User: What surface of the target does this antibody Fv cover?

Model: It covers a mostly helical patch near the N-terminus of a TfoX N-terminal domain-containing protein from Alphaproteobacteria. All structures and binding effects here are computational predictions, with no experimental measurements behind them.

User: The target is MSDLMETVLIERTRELIPDDNVEQKKMFGSTCFMVNGNMLICASKRGLMARVGKDQEAEALSKPHATPCRPAGRPMPGFIRVEPEGIESDKDLKSWVDLARNYVCALPPKQAKPRKSKSGKARP

The starting Fv is VH: EVQLVESGGGLVQPGGSLRLSCAASGFSIRRADMNWVRQAPGKGLEWVANIKASDGSTYYVDSVRGRFTISRDNAKNSLYLQMNSLRAEDTAVYYCARAIVLEDEPQIAIMLYWGQGTLVTVSS VL: DIQMTQSPSTLSASVGDRVTITCRASQSISNHLAWYQQKPRKAPKLLIYKASDLYSGVPSRFSGSGSGTEFTLTISSLQPDDFATYYCQQSYSNVYTFGGGTKVEIK

Computed backbone of the complex, before any changes:
């Protein structure tokens, strides 16, 4: 996927997350959306990674273009990788956002790390 | 699906005023880099005005500065162009366009989504 | 404002011809140049961004090159669908200037 289409995916994903307290972080070569300090979804040139939780994993894997998340071949339970084909439509992308939110929004909030003050000069 | 629909064009006398509207769907206009681009009959494209997603800063082509005002209404998800002190040379089809901004340095804006246009005729 | 000079303003070509369109900027714009195709009574469509990157779904016969002040759009073998007007546009500044356009007509 091109850098233009990756940017479009990131913007589409942000539009489909209704929560007010959403932070974007660059992690693992991806843009990750955090809700109340908990990772919800990451978007990259390779598609989507959704945190659906262990109880929803079987349902998630029954969906087209979904595979278990296996970083470096190691299982990562409750996380699902979705290929770009599985998120072409906003309807499909929304279904993944909703599935992930069903788990993640039930988690206790995590305290965001305080922003470090930068040393040196402010830029105009 | 991203859609942009312009309206408010028509016939107006020189020195008159007109407000164009652009209804956006499929994205939140608050987060978007939005533009007006015009095309006089039989002529080329002319960029007219921009409002930045980040801080709402506005920019204009010199020929309309002080006469035209770009604005948005986030609740109605709409972009506007208030055109005052209209001149014959303002006669054109006016397009609403959303740019996708890549995070290169400096940032690169790409007008990916366009409306169908609305015709403004300034004539006695 | 950055001025964009596009040439030629009109060219006549036949199906199968190689077509080259040039765009010059009044100052360096690095690679912050896009090319658009427009057909009569239609909104423009993106072809190329970053001077040379092909937009998704655009046929590979389209290519872009250049950096700084000199840029070229090439159609390697003109097809009937390619008779249209082409515009370059810079986004290096906050004023997104278009070139004057190049109309590609059937010979």
């Amino acid at each position: 996927m091109s850098d233009l289409m990756e940017t479009v995916l990131i913007e589409r994903t942000r539009e489909l997350i209704p929560d007010d307290n959403v932070e974007q972080k660059k992690m693992f070569g991806s843009t990750c959306f955090m809700v109340n300090g908990n990772m919800l979804i990451c978007a990259s040139k390779r598609g989507l990674m959704a945190r659906v939780g262990k109880d929803q994993e079987a349902e998630a894997l029954s969906k087209p273009h979904a595979t278990p998340c296996r970083p470096a071949g190691r299982p990562m339970p409750g996380f699902i990788r979705v290929e770009p084909e599985g998120i072409e439509s906003d309807k499909d992308l929304k279904s993944w956002v909703d599935l992930a939110r069903n788990y993640v929004c039930a988690l206790p909030p995590k305290q965001a790390k305080p922003r470090k003050s930068k040393s040196g000069k402010a830029r105009p | 699906e991203v859609q942009l629909v312009e309206s408010g064009g028509g016939l107006v006398q020189p020195g008159g005023s007109l407000r164009l509207s652009c209804a956006a769907s499929g994205f939140s206009i608050r987060r978007a880099d939005m533009n007006w681009v015009r095309q006089a009959p039989g002529k080329g494209l002319e960029w007219v005005a921009n409002i930045k997603a980040s801080d709402g800063s506005t920019y204009y082509v010199d020929s309309v500065r002080g006469r035209f005002t770009i604005s948005r209404d986030n609740a109605k998800n709409s972009l506007y162009l208030q055109m005052n002190s209209l001149r014959a040379e303002d006669t054109a089809v006016y397009y609403c366009a959303r740019a996708i901004v890549l995070e290169d340095e400096p940032q690169i804006a790409i007008m990916l989504y366009w409306g169908q246009g609305t015709l403004v005729t300034v004539s006695s | 404002d950055i001025q964009m000079t596009q040439s030629p303003s009109t060219l006549s070509a036949s199906v199968g011809d190689r077509v080259t369109i040039t765009c010059r900027a009044s100052q360096s714009i690095s690679n912050h140049l896009a090319w658009y195709q427009q057909k009569p009574r239609k909104a423009p469509k993106l072809l190329i961004y970053k001077a040379s990157d092909l937009y998704s779904g655009v046929p590979s016969r389209f290519s872009g090159s250049g950096s700084g002040t000199e840029f070229t759009l090439t159609i390697s073998s003109l097809q009937p669908d390619d008779f249209a007007t082409y515009y370059c546009q810079q986004s290096y500044s906050n004023v997104y200037t278009f070139g004057g356009g190049t109309k590609v007509e059937i010979k």

Where do they meet?

Model: Numbering each chain sequentially, VH CDR3 and VL CDR2 surround the target's hydrophobic Leu4, with Thr7 and Val8 alongside. The target's Asp3, Glu11, Glu15 and Lys26 form salt bridges. Each candidate is compared with the incumbent, the best design so far.

User: What happens with leucine in place of VH Ile100 and asparagine in place of VL Tyr55?

Model: Computed binding goes down. Leu100 keeps the contacts with target Leu4, Thr7 and Val8 and reaches Glu11, but Asn55 only grazes Leu4, which tyrosine covered. VL Tyr49 also trades its hydrogen bond to target Asp3 for one to Leu4's backbone. Losing aromatic cover may be the cost.

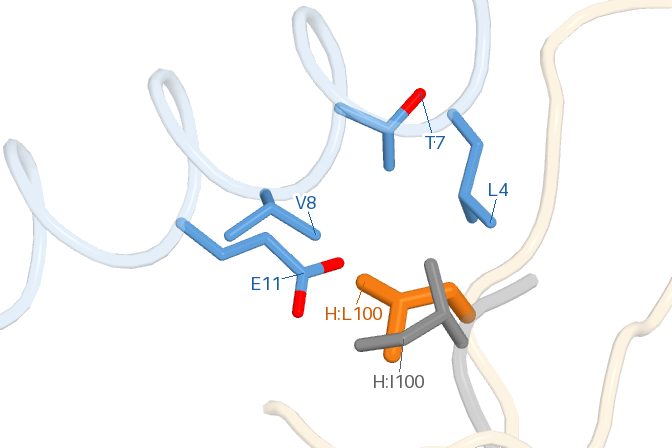
Leucine in place of VH Ile100 near target Leu4, Thr7, Val8 and Glu11, with the old side chain gray, the new orange and target residues blue. Each close-up shows one of several predicted models, with close polar atoms joined by dashes; the text goes by what most predictions agree on, which may be fewer bonds.

User: Tryptophan in place of VH Glu103, with leucine in place of VL Lys50?

Model: Computed binding goes down sharply, leaving no reliable model of the complex. The original residues formed salt bridges with target Lys26 and Asp3, respectively, which neither uncharged replacement can make.

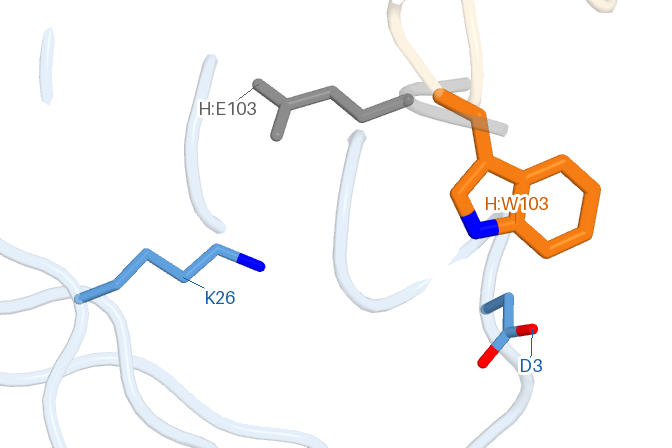
Tryptophan in place of VH Glu103, with target Asp3 and Lys26.

User: Phenylalanine in place of VH Leu102 and tryptophan in place of VL Tyr49?

Model: Down goes computed binding, a long way, and the Fv's placement becomes uncertain. Leu102 lay against target Asp3, Leu4 and Thr7, while Tyr49 touched Leu4 and hydrogen-bonded to Asp3. Larger rings may crowd that corner.

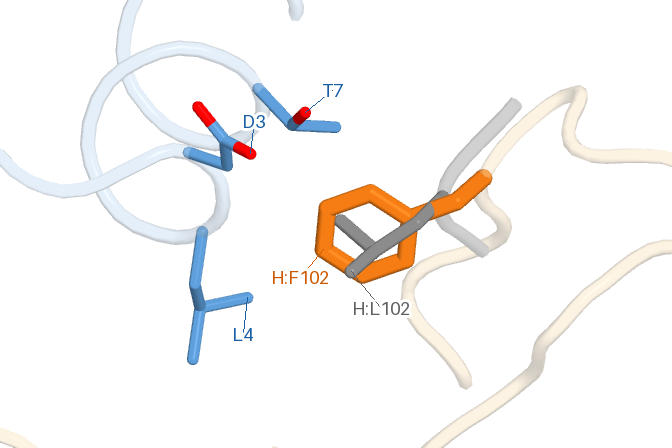
Phenylalanine in place of VH Leu102, with target Asp3, Leu4 and Thr7.

User: In VH, how about arginine in place of Lys52, and proline in place of both Glu103 and Glu105?

Model: Computed binding goes up, making this the incumbent. Position 103 gives up its salt bridge to target Lys26 and rests against Thr7, which VH Leu102 releases. VH Asp104 no longer sits near the like-charged target Asp3. Positions 52 and 105 make no lasting contact before or after. Prolines may stiffen the loop usefully, but no substitution is isolated.

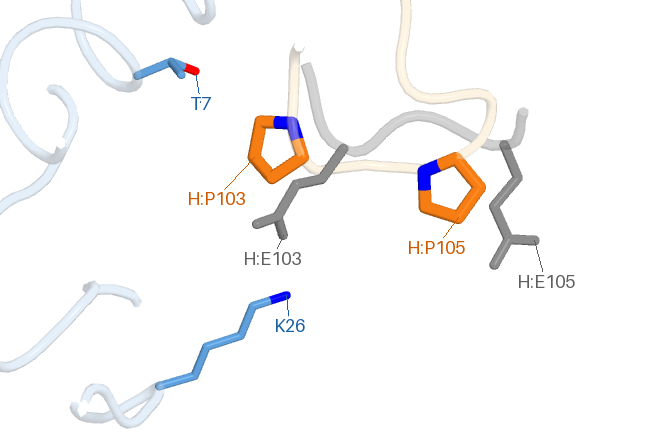
Proline in place of VH Glu103 and Glu105, with target Thr7 and Lys26.

User: Lysine in place of VH Arg98 and arginine in place of VH Pro103?

Model: Computed binding goes down steeply, with no dependable pose. Arg98 paired with target Glu11, and Pro103 met Thr7. Lysine preserves the charge, so trading proline for a long, positive side chain is the likelier problem.

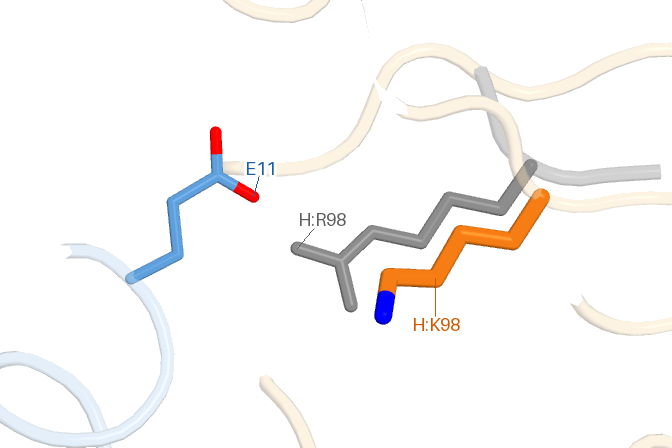
Lysine in place of VH Arg98, overlaid on the incumbent's pose, with target Glu11.

User: Take glycine in place of both VH Ser28 and Asp104, phenylalanine in place of VH Tyr113, and arginine in place of VL Tyr49.

Model: Computed binding goes far down, and no convincing complex emerges. Glycine lacks the hydroxyl Ser28 offered target Glu15, and arginine puts charge where Tyr49 covered Leu4. Asp104 and Tyr113 only brushed target Lys26 and Val8.

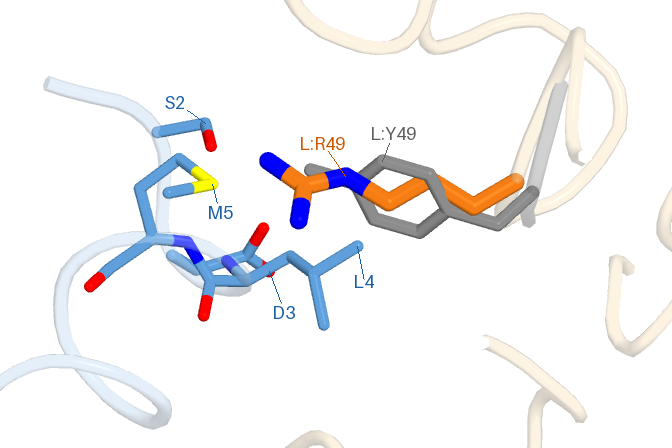
Arginine in place of VL Tyr49, overlaid on the incumbent's pose, with target Ser2, Asp3, Leu4 and Met5.

User: Asparagine in place of VH Phe27, plus phenylalanine in place of VH Ile110?

Model: By a wide margin, computed binding goes down, and the pose is unresolved. Phe27 leaned on target Glu15 and Ile110 on Leu4. Shrinking the first or enlarging the second could spoil the fit.

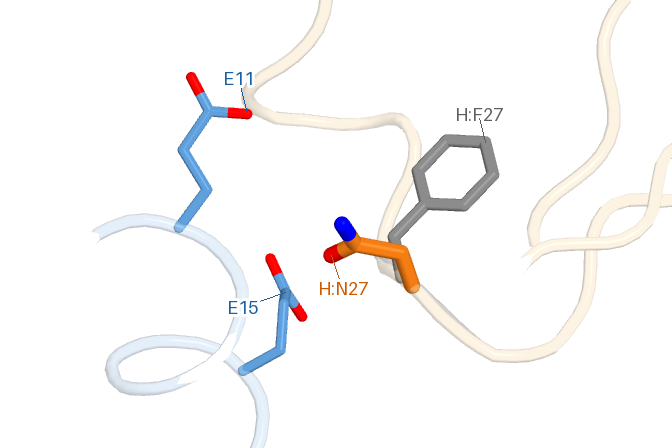
Asparagine in place of VH Phe27, overlaid on the incumbent's pose, with target Glu11 and Glu15.

User: Threonine in place of VH Ile100 and arginine in place of VH Tyr113?

Model: Computed binding goes down. Thr100 keeps target Leu4 and Thr7 and gains a hydrogen bond to Glu11, but loses Val8. Arg113 drops tyrosine's faint touch on Val8, and VH Pro103 leaves Thr7. A new polar bond apparently cannot repay the lost packing.

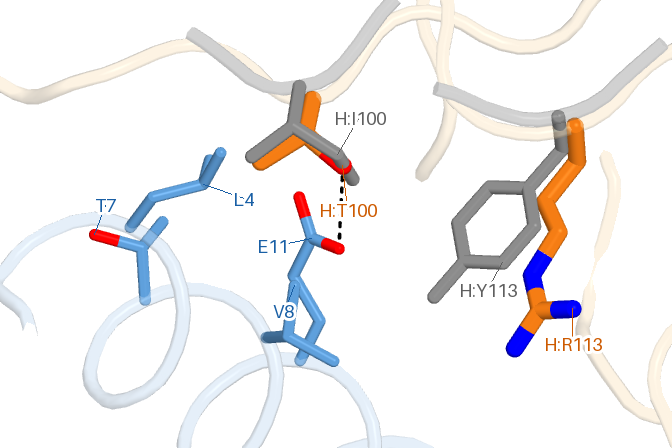
Threonine in place of VH Ile100 and arginine in place of VH Tyr113, with target Leu4, Thr7, Val8 and Glu11.

User: Suppose VH has leucine in place of Phe27, serine in place of Arg98 and phenylalanine in place of Leu102, while VL has alanine in place of Tyr55.

Model: Computed binding goes down heavily, without a trustworthy pose. Serine cannot form the salt bridge to target Glu11, and the other substitutions alter residues lying against Glu15, Asp3 and Leu4. Their effects cannot be separated.

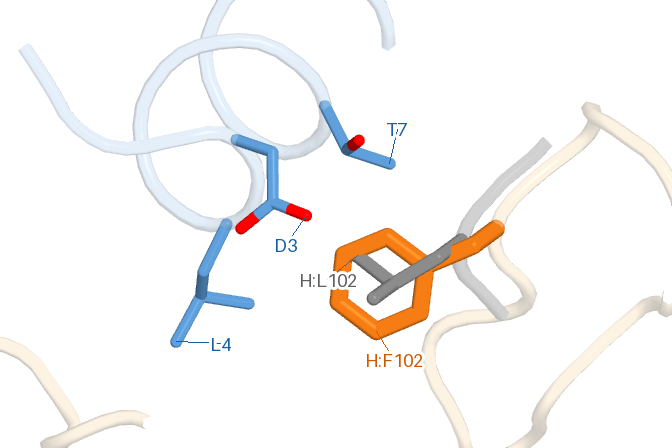
Phenylalanine in place of VH Leu102, with target Asp3, Leu4 and Thr7.

User: What about tyrosine in place of both VH Ile100 and Val101, glutamine in place of VH Tyr113, and leucine in place of VL Tyr55?

Model: Again computed binding goes far down, and the Fv has no clear placement. Ile100 fitted against target Leu4, Thr7 and Val8, with Val101 skimming Thr7, so tyrosines may be too bulky. The rings near Val8 and Leu4 disappear too.

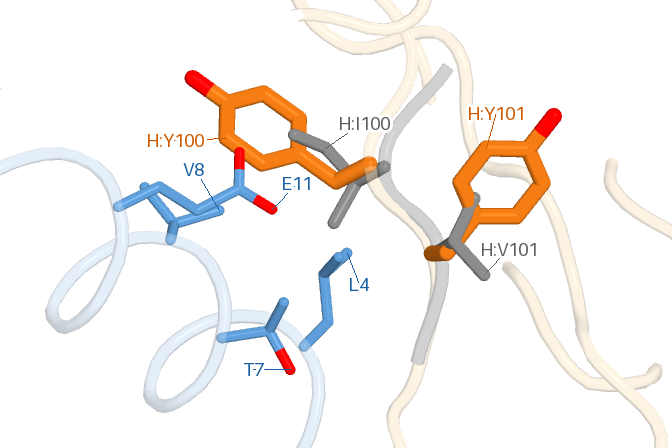
Tyrosine in place of VH Ile100 and Val101, with target Leu4, Thr7, Val8 and Glu11.

User: Threonine in place of VH Ser28, glutamate in place of VH Tyr113, and tryptophan in place of VL Tyr55?

Model: Computed binding goes down greatly, and the docking is unreliable. Threonine retains a hydroxyl for target Glu15, so suspicion falls more on the charge near Val8 or the larger ring beside Leu4.

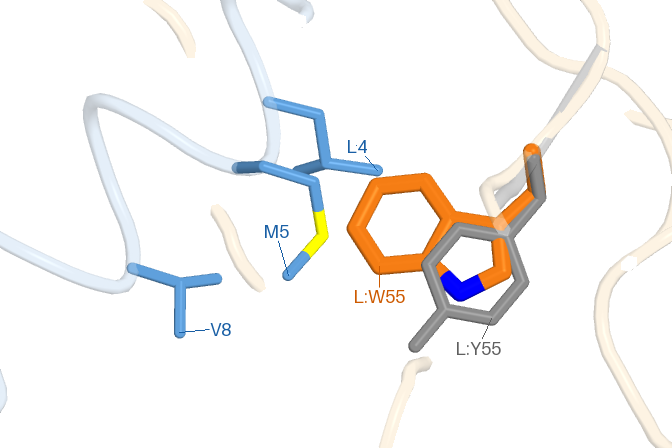
Tryptophan in place of VL Tyr55, overlaid on the incumbent's pose, with target Leu4, Met5 and Val8.

User: Isoleucine in place of VH Pro103 and threonine in place of VL Ser56?

Model: Here computed binding goes down. Ile103 loses proline's contact with target Thr7, though VH Leu102 regains it. Ser56 sat against target Met5, whereas threonine only grazes Met5 and Ser2. Both positions seem to fit less snugly.

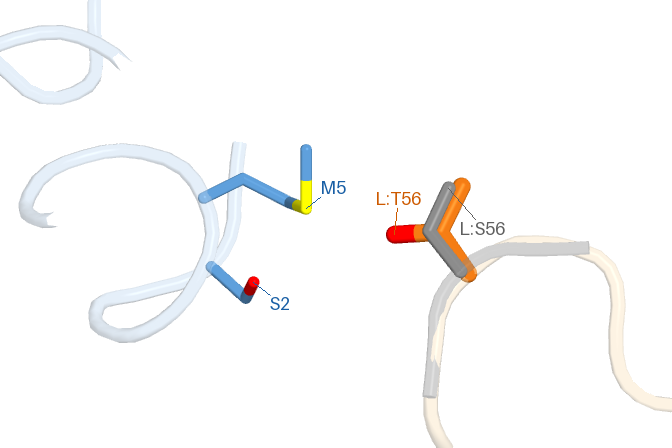
Threonine in place of VL Ser56, with target Ser2 and Met5.

User: Threonine in place of VH Ser28 with lysine in place of VH Arg98?

Model: Computed binding goes up, and this candidate becomes the incumbent. Thr28 keeps the backbone and side-chain hydrogen bonds to target Glu15, Lys98 keeps the bridge to Glu11, and VH Ile110 leaves Leu4. These contacts don't explain the gain. Both substitutions appeared in earlier losing candidates, which suggests their companions caused those drops.

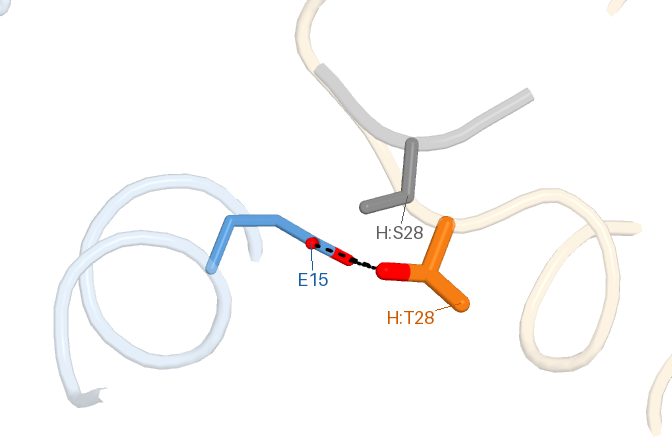
Threonine in place of VH Ser28, with target Glu15.

User: Now VH takes lysine in place of Arg52, aspartate in place of Ala99 and valine in place of Ile100, and VL takes serine in place of Asp53.

Model: Computed binding goes up, giving a new incumbent with a shifted pose. Val100 holds target Leu4, Thr7 and Val8 and adds Glu11. Arg52 had been near target Arg123, and Asp53 near target Asp3. Their replacements make no steady contact, nor does position 99 before or after. Relief of like-charge repulsion may help, as may valine's compact shape.

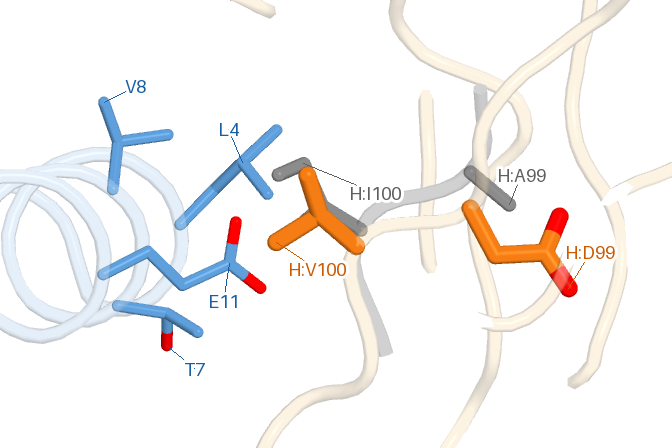
Valine in place of VH Ile100 and aspartate in place of VH Ala99, with target Leu4, Thr7, Val8 and Glu11.

User: Isoleucine in place of VH Arg31, serine in place of VH Lys98, and methionine in place of VL Tyr49?

Model: Computed binding goes down sharply, leaving the pose in doubt. The replacements cannot supply the salt bridges to target Glu15 and Glu11 or tyrosine's hydrogen bond to Asp3. That probably outweighs any relief from removing Arg31's charge beside target Arg14.

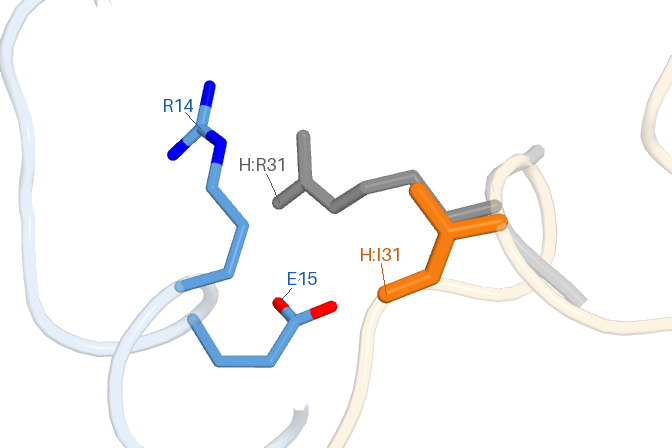
Isoleucine in place of VH Arg31, overlaid on the incumbent's pose, with target Arg14 and Glu15.

User: Threonine in place of VH Pro103, glutamine in place of VH Tyr113, and leucine in place of VL Tyr49?

Model: With these, computed binding goes far down and no credible complex appears. Pro103 met target Thr7, Tyr113 brushed Val8, and Tyr49 engaged Asp3 and Leu4. Losing proline's rigidity or tyrosine's ring and hydroxyl could be responsible.

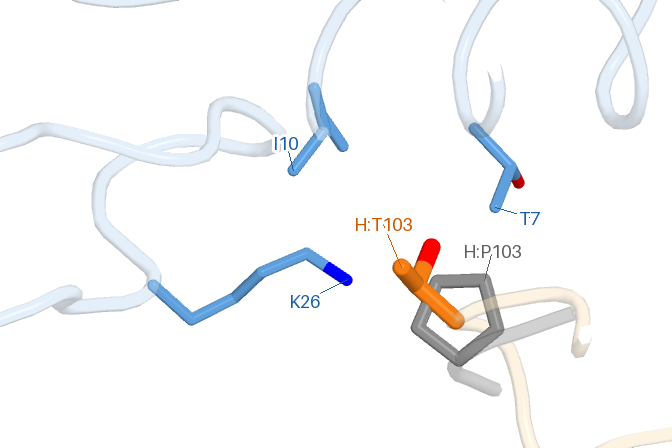
Threonine in place of VH Pro103, overlaid on the incumbent's pose, with target Thr7, Ile10 and Lys26.

User: Which design comes out best?

Model: The last incumbent does, with computed binding far above the start and a confidently modelled interface. It carries VH Thr28, Lys98, Asp99, Val100, Pro103 and Pro105, plus VL Ser53, while VH position 52 is back to lysine.

Its sequence is VH: EVQLVESGGGLVQPGGSLRLSCAASGFTIRRADMNWVRQAPGKGLEWVANIKASDGSTYYVDSVRGRFTISRDNAKNSLYLQMNSLRAEDTAVYYCAKDVVLPDPPQIAIMLYWGQGTLVTVSS VL: DIQMTQSPSTLSASVGDRVTITCRASQSISNHLAWYQQKPRKAPKLLIYKASSLYSGVPSRFSGSGSGTEFTLTISSLQPDDFATYYCQQSYSNVYTFGGGTKVEIK

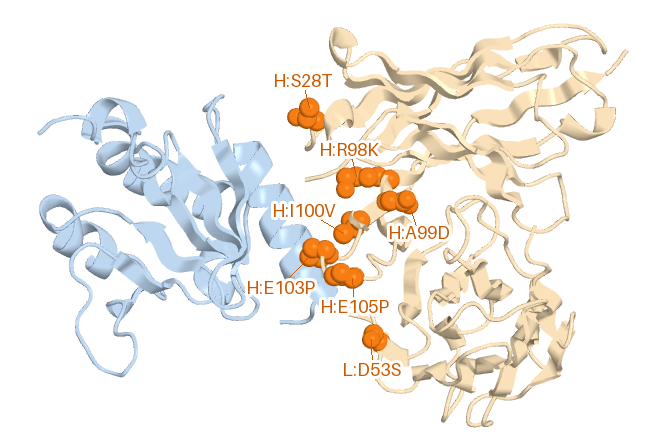
The whole final complex, with the target pale blue, the binder pale orange and side chains that differ from the start as orange spheres.

User: What does this target want from a binder?

Model: The predictions favor a compact hydrophobic residue at VH 100 against target Leu4, Thr7 and Val8, with VH Leu102 and VL Tyr49 and Tyr55 surrounding Leu4. VH Pro103 suits Thr7, and the small VL Ser56 suits Met5.

Around that core, they favor complementary charges: VL Lys50 for target Asp3, VH Lys98 for Glu11, VH Arg31 for Glu15, and VH Asp104 for Lys26. Glu15 also takes VH Phe27's ring and a hydroxyl at VH 28.

They disfavor bulky aromatics at VH 100 and 102, replacing either VL tyrosine, and removing the positive partners of the target's acidic residues, and they hint that acidic side chains near Asp3 are best avoided. Because substitutions came in groups, each of these preferences remains an inference.